# An antibody Fv against a RelE/ParE family protein

The binder covered a patch of the target where two helices, bearing nonpolar and charged side chains, lay beside the N-terminal strand. The target was a RelE/ParE family plasmid stabilization system protein from Capnocytophaga, or possibly one domain of it.

Target sequence: MEIIWSKGAIRSLNATLKYWIKHNKSDAYSKKLYKMVSDELSNLSEKIESKVLVPFFEPDKILIDKKYSIFYKVNWENNELLIVRFWDNRRNPANLKLKIKEL

Starting Fv: VH: QVQLVQSGGGVVQPRRSLRLSCAASGFDSIIGTEHWVRQAPGKGLEWVAVIEVILEDTYYADSVKGRFTVSRDNSKNTLYLQMNSLRAEDTSVYYCARKEIQYMSEYRGPSGLDTWGQGTLVTVSS VL: QPVLTQPPSASGSPGQRVTISCSGSSSNIGSGRINWYQQLPGTAPKLLIYSNSYRASGVPDRFSGSKSGTSASLAISGLQSEDEAVYYCAAREGPRSPSWVFGGGTKLTVL

Predicted complex (target, then binder):
């Protein structure tokens, strides 16, 4: 199942990685975080494609490092895993908007 | 404005080494891949190598594996290709190129090689 | 044989429509996405079409791409003299492969 990022989701991920590089004066955590995201999405893609996991919500979510939520939906017609939002769970939840049309 | 500016080409004898440089500017994203693609005189494009910008994982075409090394200096935002044990068949124009993850407002999948350097000629000759 | 096979040349007159084919396999075109690059004489390649059918920024809508099975097609309508170039298709070597392959290229001549 191909993994497709929305513009908003990829911009949020990029901003998060750059923030930690600047804050830590090191890329060590940003490398680790990106690796976790990549591995978790590959695993999620395989589980959904094989029907081991059937998403309950649309969008549904997974947690990354207990600090981030990845919101996703499945385009079954095209066999695509759509990444709707990358969200820092410490941010104000009132700013979280999950509008598929805008993605 | 995004740009890739190349340097480091030239004429070199067989079995010698050469390092190519590709300086990137204007890119906001640190997510993506940077590639080397070569073109022998009068021939088509041949993919050579890739590095993931953030992870720094590398992959090579079989024709160069074990002889070429791709790397980045993240402080200079510069991509390198170290070419060792050069052969006559390595004579080519070498391009660097960058693939950013540019998803439109619609879910369209990964982009291709969006930005290319100007090319650097490497001639391997006795 | 190249992994991606293109005709070595194509031609058309101004205003006509030309189609350039790219044949691959189930492991590259069949399971993935195809890109197209334009290389004008003496210049670096330029991304033309990505993800089978989407035009890169600044590419006129007379360029279109499609994919069916293990084959892809680039169509150029309203052919113009500035379209004279070499056109390359490109895909991943296999599913989720980090490696890319290019077709042999098609030299388009505008008569």
């Amino acid at each position: 199942m191909e993994i497709i990022w929305s513009k908003g989701a990829i911009r949020s991920l990029n901003a998060t990685l750059k923030y930690w590089i600047k804050h830590n004066k090191s890329d060590a955590y940003s490398k680790k975080l990106y690796k976790m995201v990549s591995d978790e999405l590959s695993n999620l893609s395989e589980k959904i494609e094989s029907k081991v996991l059937v998403p309950f919500f649309e969008p549904d979510k997974i947690l990354i490092d207990k600090k981030y939520s990845i919101f996703y939906k499945v385009n079954w017609e095209n066999n695509e895993l759509l990444i709707v939002r990358f969200w820092d769970n410490r941010r104000n939840p009132a700013n979280l908007k999950l509008k598929i049309k805008e993605l | 404005q995004v740009q890739l500016v190349q340097s480091g080409g030239g004429v070199v004898q067989p079995r010698r080494s050469l390092r190519l440089s590709c300086a990137a500017s204007g890119f906001d994203s640190i997510i993506g891949t940077e590639h080397w693609v070569r073109q022998a005189p009068g021939k088509g494009l041949e993919w050579v190598a890739v590095i993931e910008v953030i992870l720094e994982d590398t992959y090579y075409a079989d024709s160069v594996k074990g002889r070429f090394t791709v790397s980045r200096d993240n402080s200079k935002n510069t991509l390198y290709l170290q070419m060792n044990s050069l052969r006559a068949e390595d004579t080519s124009v070498y391009y660097c190129a960058r693939k950013e993850i540019q998803y439109m407002s619609e879910y369209r999948g990964p982009s291709g090689l969006d930005t290319w350097g100007q090319g650097t000629l490497v001639t391997v000759s006795s | 044989q190249p992994v991606l096979t293109q005709p070595p040349s194509a031609s058309g007159s101004p205003g006509q429509r030309v189609t350039i084919s790219c044949s691959g396999s189930s492991s590259n075109i069949g399971s993935g996405r195809i890109n197209w690059y334009q290389q004008l004489p003496g210049t670096a390649p330029k991304l033309l079409i990505y993800s089978n059918s989407y035009r890169a920024s600044g590419v006129p809508d007379r360029f279109s791409g499609s994919k069916s099975g293990t084959s892809a097609s680039l169509a150029i309508s309203g052919l113009q003299s500035e379209d004279e170039a070499v056109y390359y298709c490109a895909a991943r070597e296999g599913p989720r492969s980090p490696s890319w392959v290019f077709g042999g290229g098609t030299k388009l001549t505008v008569l």

All structures and binding effects here were computed, and only experiments could confirm them. The prefixes H: and L: mark the binder's heavy and light chains, each numbered sequentially; unprefixed residues belong to the target.

## The strand edge and the helices

Step 1 changed H:isoleucine 30 to valine, H:arginine 108 to alanine and L:arginine 96 to asparagine. In CDR-H1, H:Ile30 had packed against Leu17 and Lys18. In CDR-H3, H:Arg108 had grazed Ile4, and in CDR-L3, L:Arg96 had hydrogen-bonded to Met1's backbone.

With these mutations, predicted binding improved, and this became the working design. H:Val30 kept the old contacts, H:Ala108 paired backbones with Trp5 and touched Ile10, and L:Asn96 bonded to the backbones of Met1 and Ile3. Shorter side chains may have let the loops settle against the strand, though no mutation was tested alone.

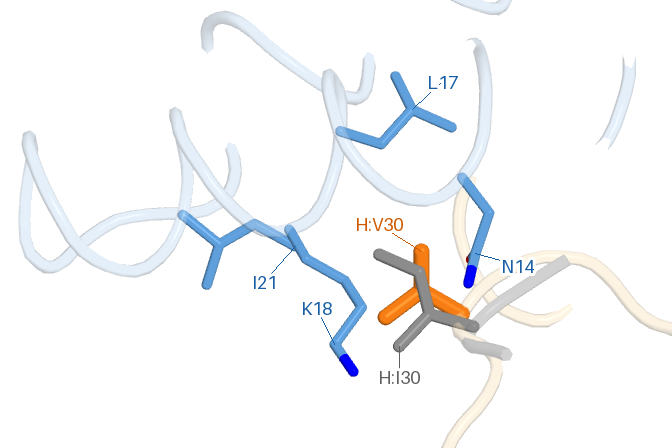
H:isoleucine 30 to valine near Asn14, Leu17 and Lys18, with the old side chain gray, the new one orange and target residues blue. Here and below, any dashes link polar atoms that lie close in one sampled model; the description keeps to bonds found in a majority of the models.

Step 2 changed H:serine 29 to asparagine, H:isoleucine 54 to methionine, H:isoleucine 101 to methionine and H:glutamate 106 to tyrosine. H:Ser29 had bonded to Asn14, and H:Ile54 in CDR-H2 had rested on Ser30, Lys31 and Tyr34. H:Ile101 had touched Ile10, while H:Glu106 had paired backbones with Lys7.

With these in place, the model appeared to match the working design, which was retained. Both methionines preserved the packing, and H:Met54 also reached Leu17, but the hydrogen bonds at H:29 and H:106 disappeared. Gains and losses perhaps cancelled.

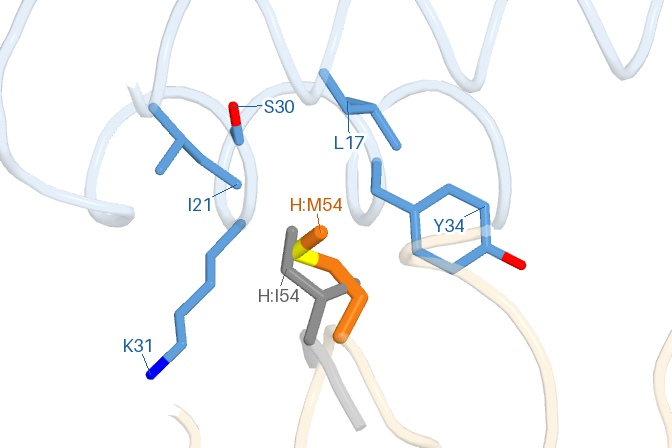
H:isoleucine 54 to methionine beside Leu17, Ser30, Lys31 and Tyr34.

Step 3 changed H:serine 29 to arginine, H:aspartate 57 to asparagine and L:asparagine 96 to arginine. The old residues had, respectively, bonded to Asn14, brushed Lys35 and held the backbones of Met1 and Ile3.

Here, predicted binding suffered badly. H:Arg29 lost the Asn14 bond, H:Asn57 made no lasting contact, and L:Arg96 left the strand for Ser42. Arginine was probably too long for the short hydrogen bonds it replaced.

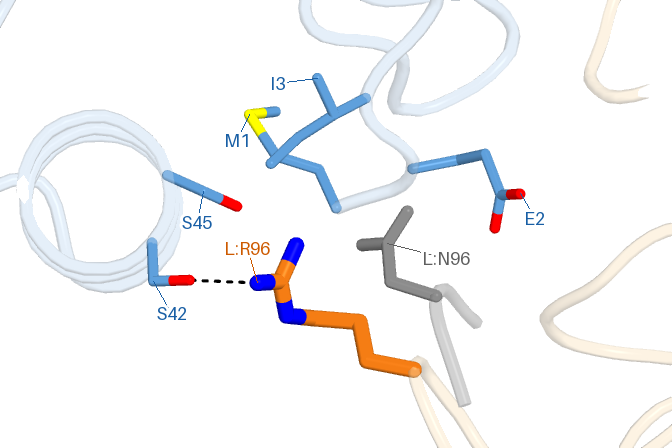
L:asparagine 96 to arginine near Met1, Ile3 and Ser42.

Step 4 changed H:aspartate 28 to glycine, H:leucine 55 to glutamate and H:glutamate 56 to aspartate. H:Asp28 and H:Glu56 had formed salt bridges with Lys18 and Lys31, respectively, and H:Leu55 had packed against Tyr34 and Lys35.

When these were applied, expected binding fell sharply, and the binder could not be placed reliably. Removing one charge partner, shortening another and putting a charge against an aromatic ring could each have contributed.

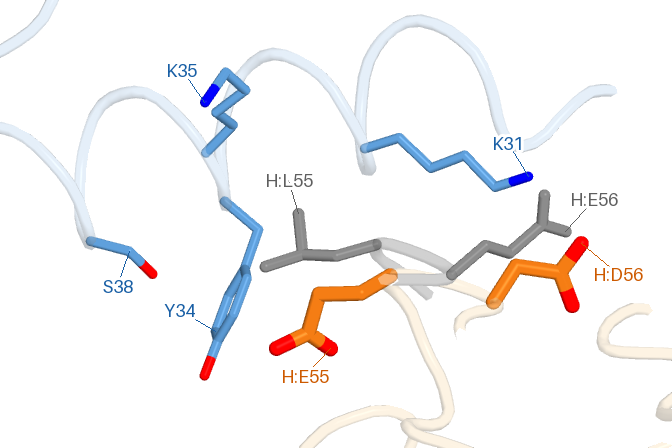
H:leucine 55 to glutamate and H:glutamate 56 to aspartate near Lys31, Tyr34 and Lys35.

## CDR-H3 and the surrounding loops

Step 5 changed H:alanine 108 to arginine and L:asparagine 96 to glycine. Both old residues had hydrogen-bonded to the strand's backbone, the first at Trp5 and the second at Met1 and Ile3.

The computed verdict was a much worse binder. H:Arg108 merely skimmed Ile4, and L:Gly96, lacking a side chain, held nothing consistently. Releasing the strand at both ends was the likely cost.

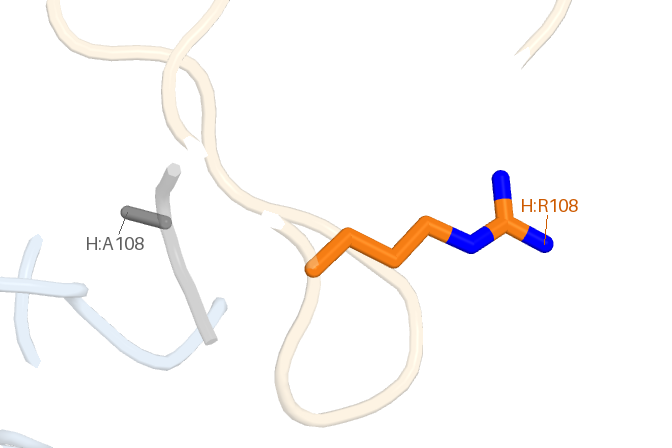
H:alanine 108 to arginine, with the old binder overlaid on the new pose and no target residue near enough to draw.

Step 6 changed H:tyrosine 103 to phenylalanine and H:methionine 104 to glutamate. H:Tyr103 had leaned on Lys7, whereas H:Met104 had no regular partner.

With this pair, predicted binding held steady, and the working design stayed. H:Phe103 packed against Lys7 and Arg11, while H:Glu104 remained unengaged. The ring, lying along these long side chains, apparently needed no hydroxyl.

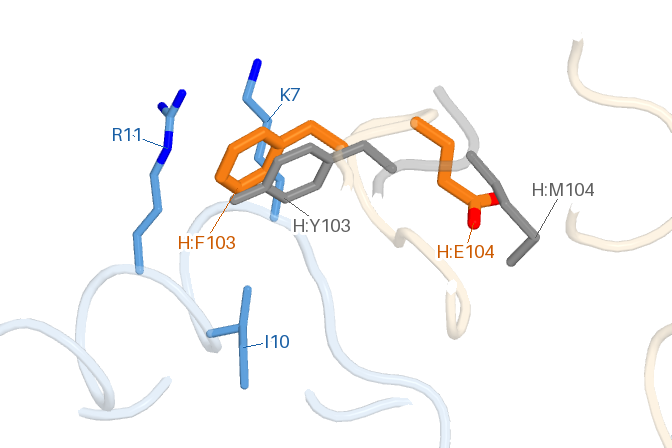
H:tyrosine 103 to phenylalanine and H:methionine 104 to glutamate near Lys7, Ile10 and Arg11.

Step 7 changed H:serine 29 to phenylalanine, H:isoleucine 54 to aspartate and H:serine 105 to glutamate. H:Ser29 had bonded to Asn14, H:Ile54 had covered Ser30, Lys31 and Tyr34, and H:Ser105 had grazed Lys7.

With these in place, the binder was predicted to fall far short of the working design. No trustworthy pose emerged. Phenylalanine could not supply serine's hydrogen bond, and aspartate plausibly disrupted a patch that had accepted both isoleucine and methionine.

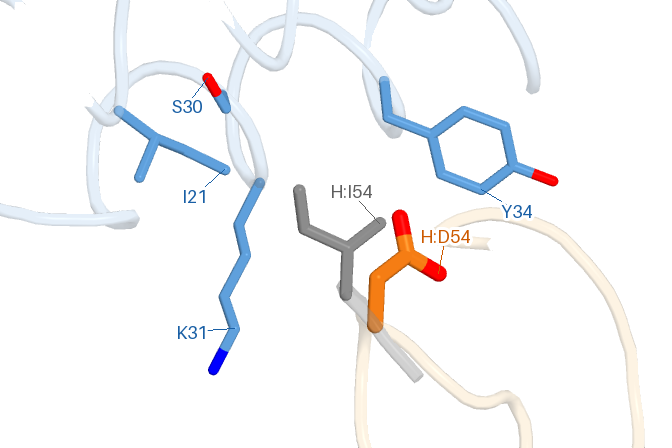
H:isoleucine 54 to aspartate beside Ser30, Lys31 and Tyr34.

Step 8 changed H:isoleucine 101 to proline, H:methionine 104 to glutamate, H:proline 110 to leucine and L:glycine 94 to arginine. H:Ile101 had touched Ile10 and H:Pro110 had brushed Glu2; the other two had no stable contacts.

For this combination, predicted binding improved, and it became the working design. H:Pro101 and H:Leu110 both packed against Ile10, and L:Arg92 gained a salt bridge with Glu2. H:Glu104 and L:Arg94 found no steady partners. Fuller burial of Ile10 may have helped, but the credit belonged to the group.

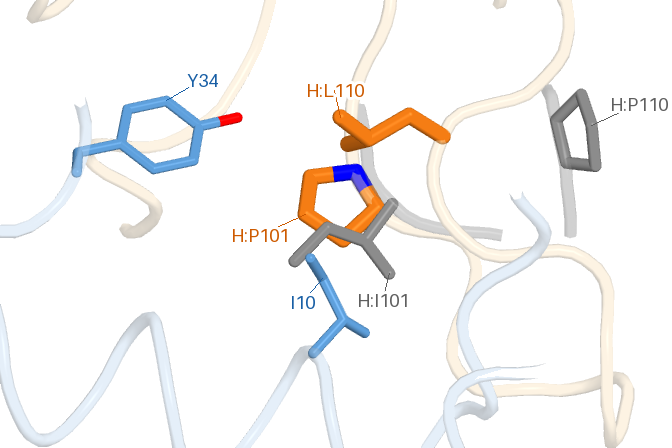
H:proline 110 to leucine and H:isoleucine 101 to proline near Ile10 and Tyr34, with the old binder overlaid on the new pose.

Step 9 changed H:serine 29 to glycine, H:tyrosine 107 to glutamate and L:arginine 92 to lysine. The old residues had, in turn, bonded to Asn14, packed against Ile4, Ser6 and Leu82, and bridged to Glu2.

Once these were applied, expected binding went down. L:Lys92 kept the salt bridge, but H:Gly29 lost its bond and H:Glu107 lost the packing. A carboxylate was presumably a poor substitute for a ring on this largely nonpolar surface.

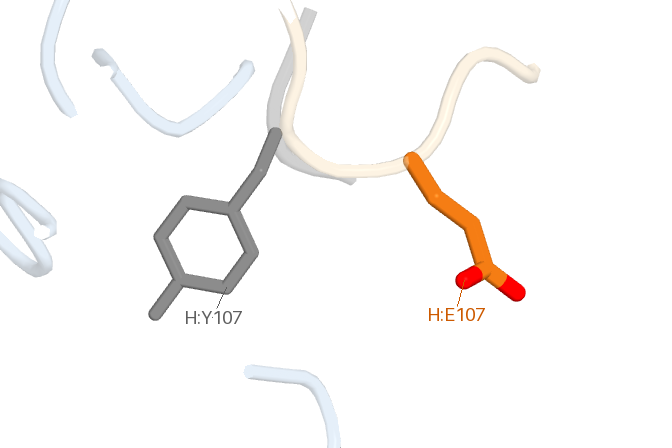
H:tyrosine 107 to glutamate, with the old binder overlaid on the new pose and no target residue within drawing range.

## The first helix and the adjoining strand

Step 10 changed H:isoleucine 31 to arginine and H:tyrosine 107 to alanine. H:Ile31 had nestled among Ile10, Leu13, Asn14 and Leu17, while H:Tyr107 had covered Ile4, Ser6 and Leu82.

The prediction marked this as a far weaker binder, with no dependable pose. Forcing a charge into one hydrophobic site while stripping the ring from another probably undid two anchors at once.

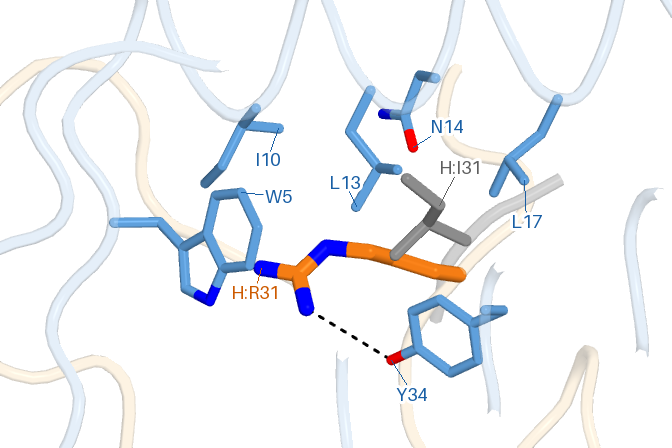
H:isoleucine 31 to arginine among Ile10, Leu13, Asn14 and Leu17.

Step 11 changed H:isoleucine 31 to leucine, H:tyrosine 103 to threonine, H:glutamate 106 to tyrosine and H:glycine 109 to leucine. H:Ile31 had sat against the first helix and H:Tyr103 against Arg11. H:Glu106 and H:Gly109 had paired backbones with Lys7 and Trp5, respectively.

With these mutations, predicted binding weakened. H:Leu31 traded Leu17 for Tyr34, H:Thr103 scarcely reached the target, and H:Leu109 exchanged its hydrogen bond for packing on Ile4. H:Tyr106 added contacts with Ser6, Lys99 and Lys101, which seemingly did not offset the losses.

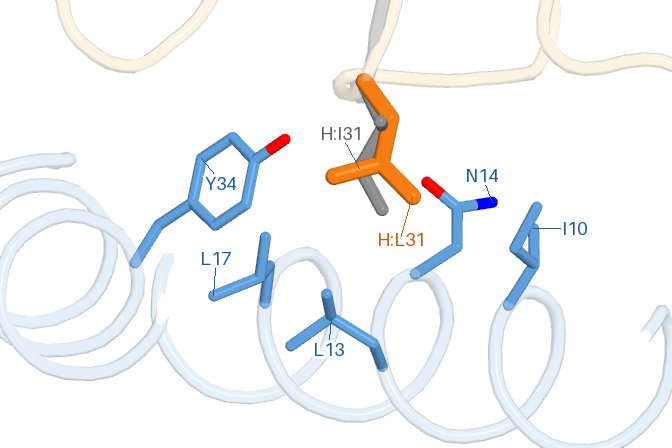
H:isoleucine 31 to leucine among Ile10, Leu13, Asn14, Leu17 and Tyr34.

Step 12 changed H:serine 29 to asparagine and H:glycine 109 to serine. The old residues had hydrogen-bonded to Asn14 and to Trp5's backbone, respectively.

With both in place, the binder was predicted to outbind the working design, and it took over that role. H:Asn29 both bonded to and packed against Asn14, H:Ser109 bonded to Trp5's backbone, and H:Ile31 gained a backbone bond to Asn14. Small polar side chains may have tightened the fit, although asparagine had also featured in the neutral step 2.

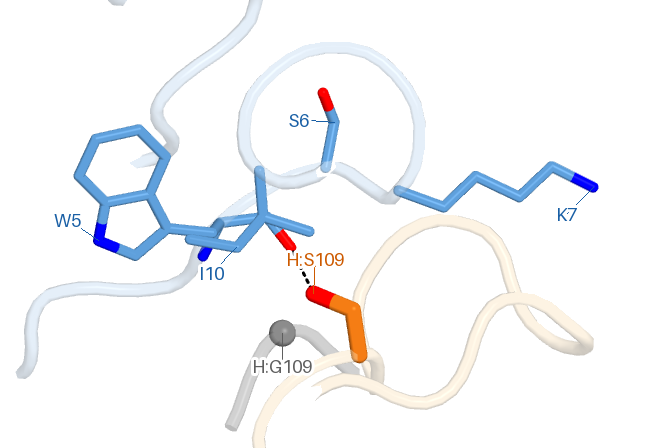
H:glycine 109 to serine near Trp5, Ser6, Lys7 and Ile10.

## The N-terminal strand

Step 13 changed H:asparagine 29 to serine, L:arginine 33 to leucine and L:arginine 92 to tyrosine. H:Asn29 had engaged Asn14. L:Arg33, in CDR-L1, had touched Ile4 and formed a salt bridge with Glu80, as L:Arg92 had with Glu2.

In this case, computed binding suffered heavily. H:Ser29 kept the hydrogen bond, but L:Leu33 only packed against Glu2 and L:Tyr92 had no steady partner. Leaving both glutamates without these countercharges was the likeliest cause.

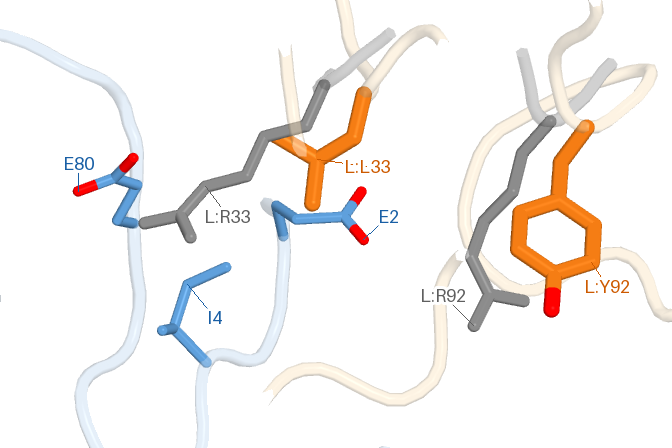
L:arginine 33 to leucine and L:arginine 92 to tyrosine near Glu2, Ile4 and Glu80.

Step 14 changed H:asparagine 29 to serine and L:asparagine 96 to serine. H:Asn29 had held Asn14, and L:Asn96 had hydrogen-bonded along Met1, Glu2 and Ile3.

When these were applied, predicted binding dropped steeply. H:Ser29 still bonded to Asn14, but L:Ser96 only grazed Met1. Since earlier working designs had carried H:Ser29, suspicion fell mainly on L:96, where serine probably lacked the amide's reach and paired bonding groups.

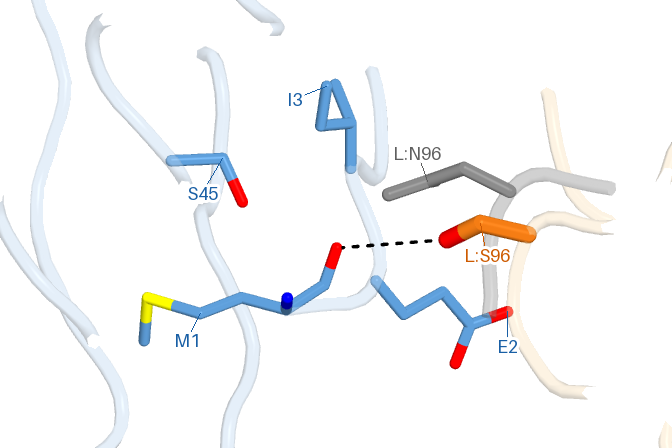
L:asparagine 96 to serine beside Met1, Glu2 and Ile3.

Step 15 changed H:tyrosine 103 to asparagine and H:tyrosine 107 to proline. The first ring had covered Lys7, Ile10 and Arg11, and the second Ile4, Trp5, Ser6 and Leu82.

The modelled result was a much poorer binder. H:Asn103 made only glancing contacts, H:Pro107 kept just Ile4, and H:Glu106 lost its backbone bond to Lys7. Both sites probably needed broad rings, and proline may also have distorted the loop.

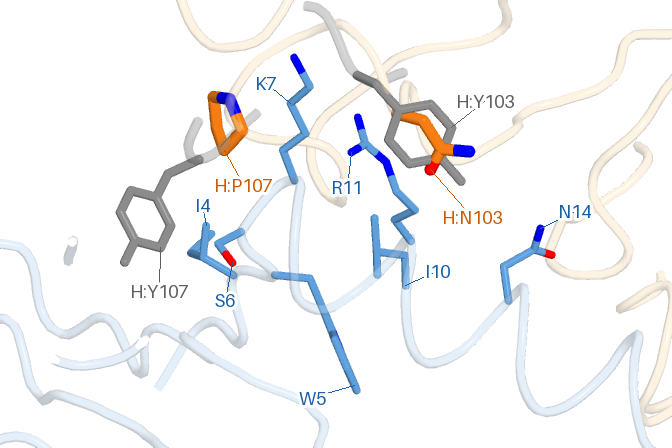
H:tyrosine 107 to proline and H:tyrosine 103 to asparagine near Ile4, Trp5, Ser6, Lys7, Ile10 and Arg11.

## The whole interface

The best design came from step 12 and also carried the mutations of steps 1 and 8. It had a confidently modelled interface and was predicted to bind far better than the starting Fv.

Final Fv: VH: QVQLVQSGGGVVQPRRSLRLSCAASGFDNVIGTEHWVRQAPGKGLEWVAVIEVILEDTYYADSVKGRFTVSRDNSKNTLYLQMNSLRAEDTSVYYCARKEPQYESEYASLSGLDTWGQGTLVTVSS VL: QPVLTQPPSASGSPGQRVTISCSGSSSNIGSGRINWYQQLPGTAPKLLIYSNSYRASGVPDRFSGSKSGTSASLAISGLQSEDEAVYYCAARERPNSPSWVFGGGTKLTVL

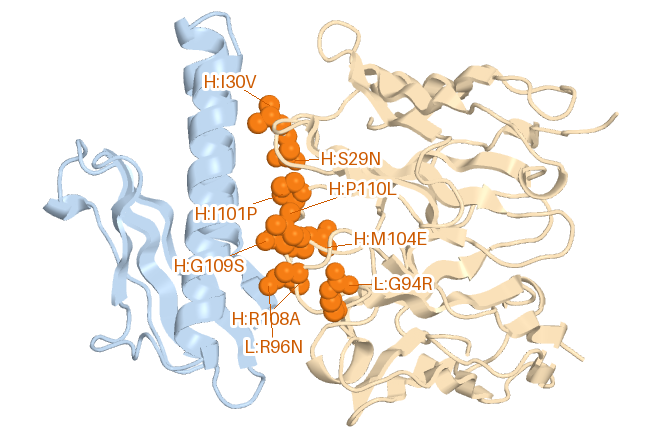
The final complex, with the target pale blue, the binder pale orange and side chains that differ from the start as orange spheres.

Although mutations were always tested in groups, the predictions favored a consistent pattern. The helices called for nonpolar side chains: isoleucine at H:31 against Ile10, Leu13 and Leu17, aliphatic residues at H:54 and H:55 against Tyr34, and proline at H:101 with leucine at H:110 over Ile10. Aromatic rings suited H:103, along Lys7 and Arg11, and H:107, over Ile4 and Leu82.

Compact polar residues were preferred for hydrogen bonding: asparagine or serine at H:29 for Asn14, serine at H:109 for Trp5's backbone, and asparagine at L:96 for the start of the strand. Positive charges at L:33 and L:92 complemented Glu80 and Glu2, while acidic H:28 and H:56 faced Lys18 and Lys31.

The predictions disfavored designs that put charges into the hydrophobic sites, shrank the rings, placed bulky residues at H:29, replaced L:Asn96 or removed the light chain's salt bridges.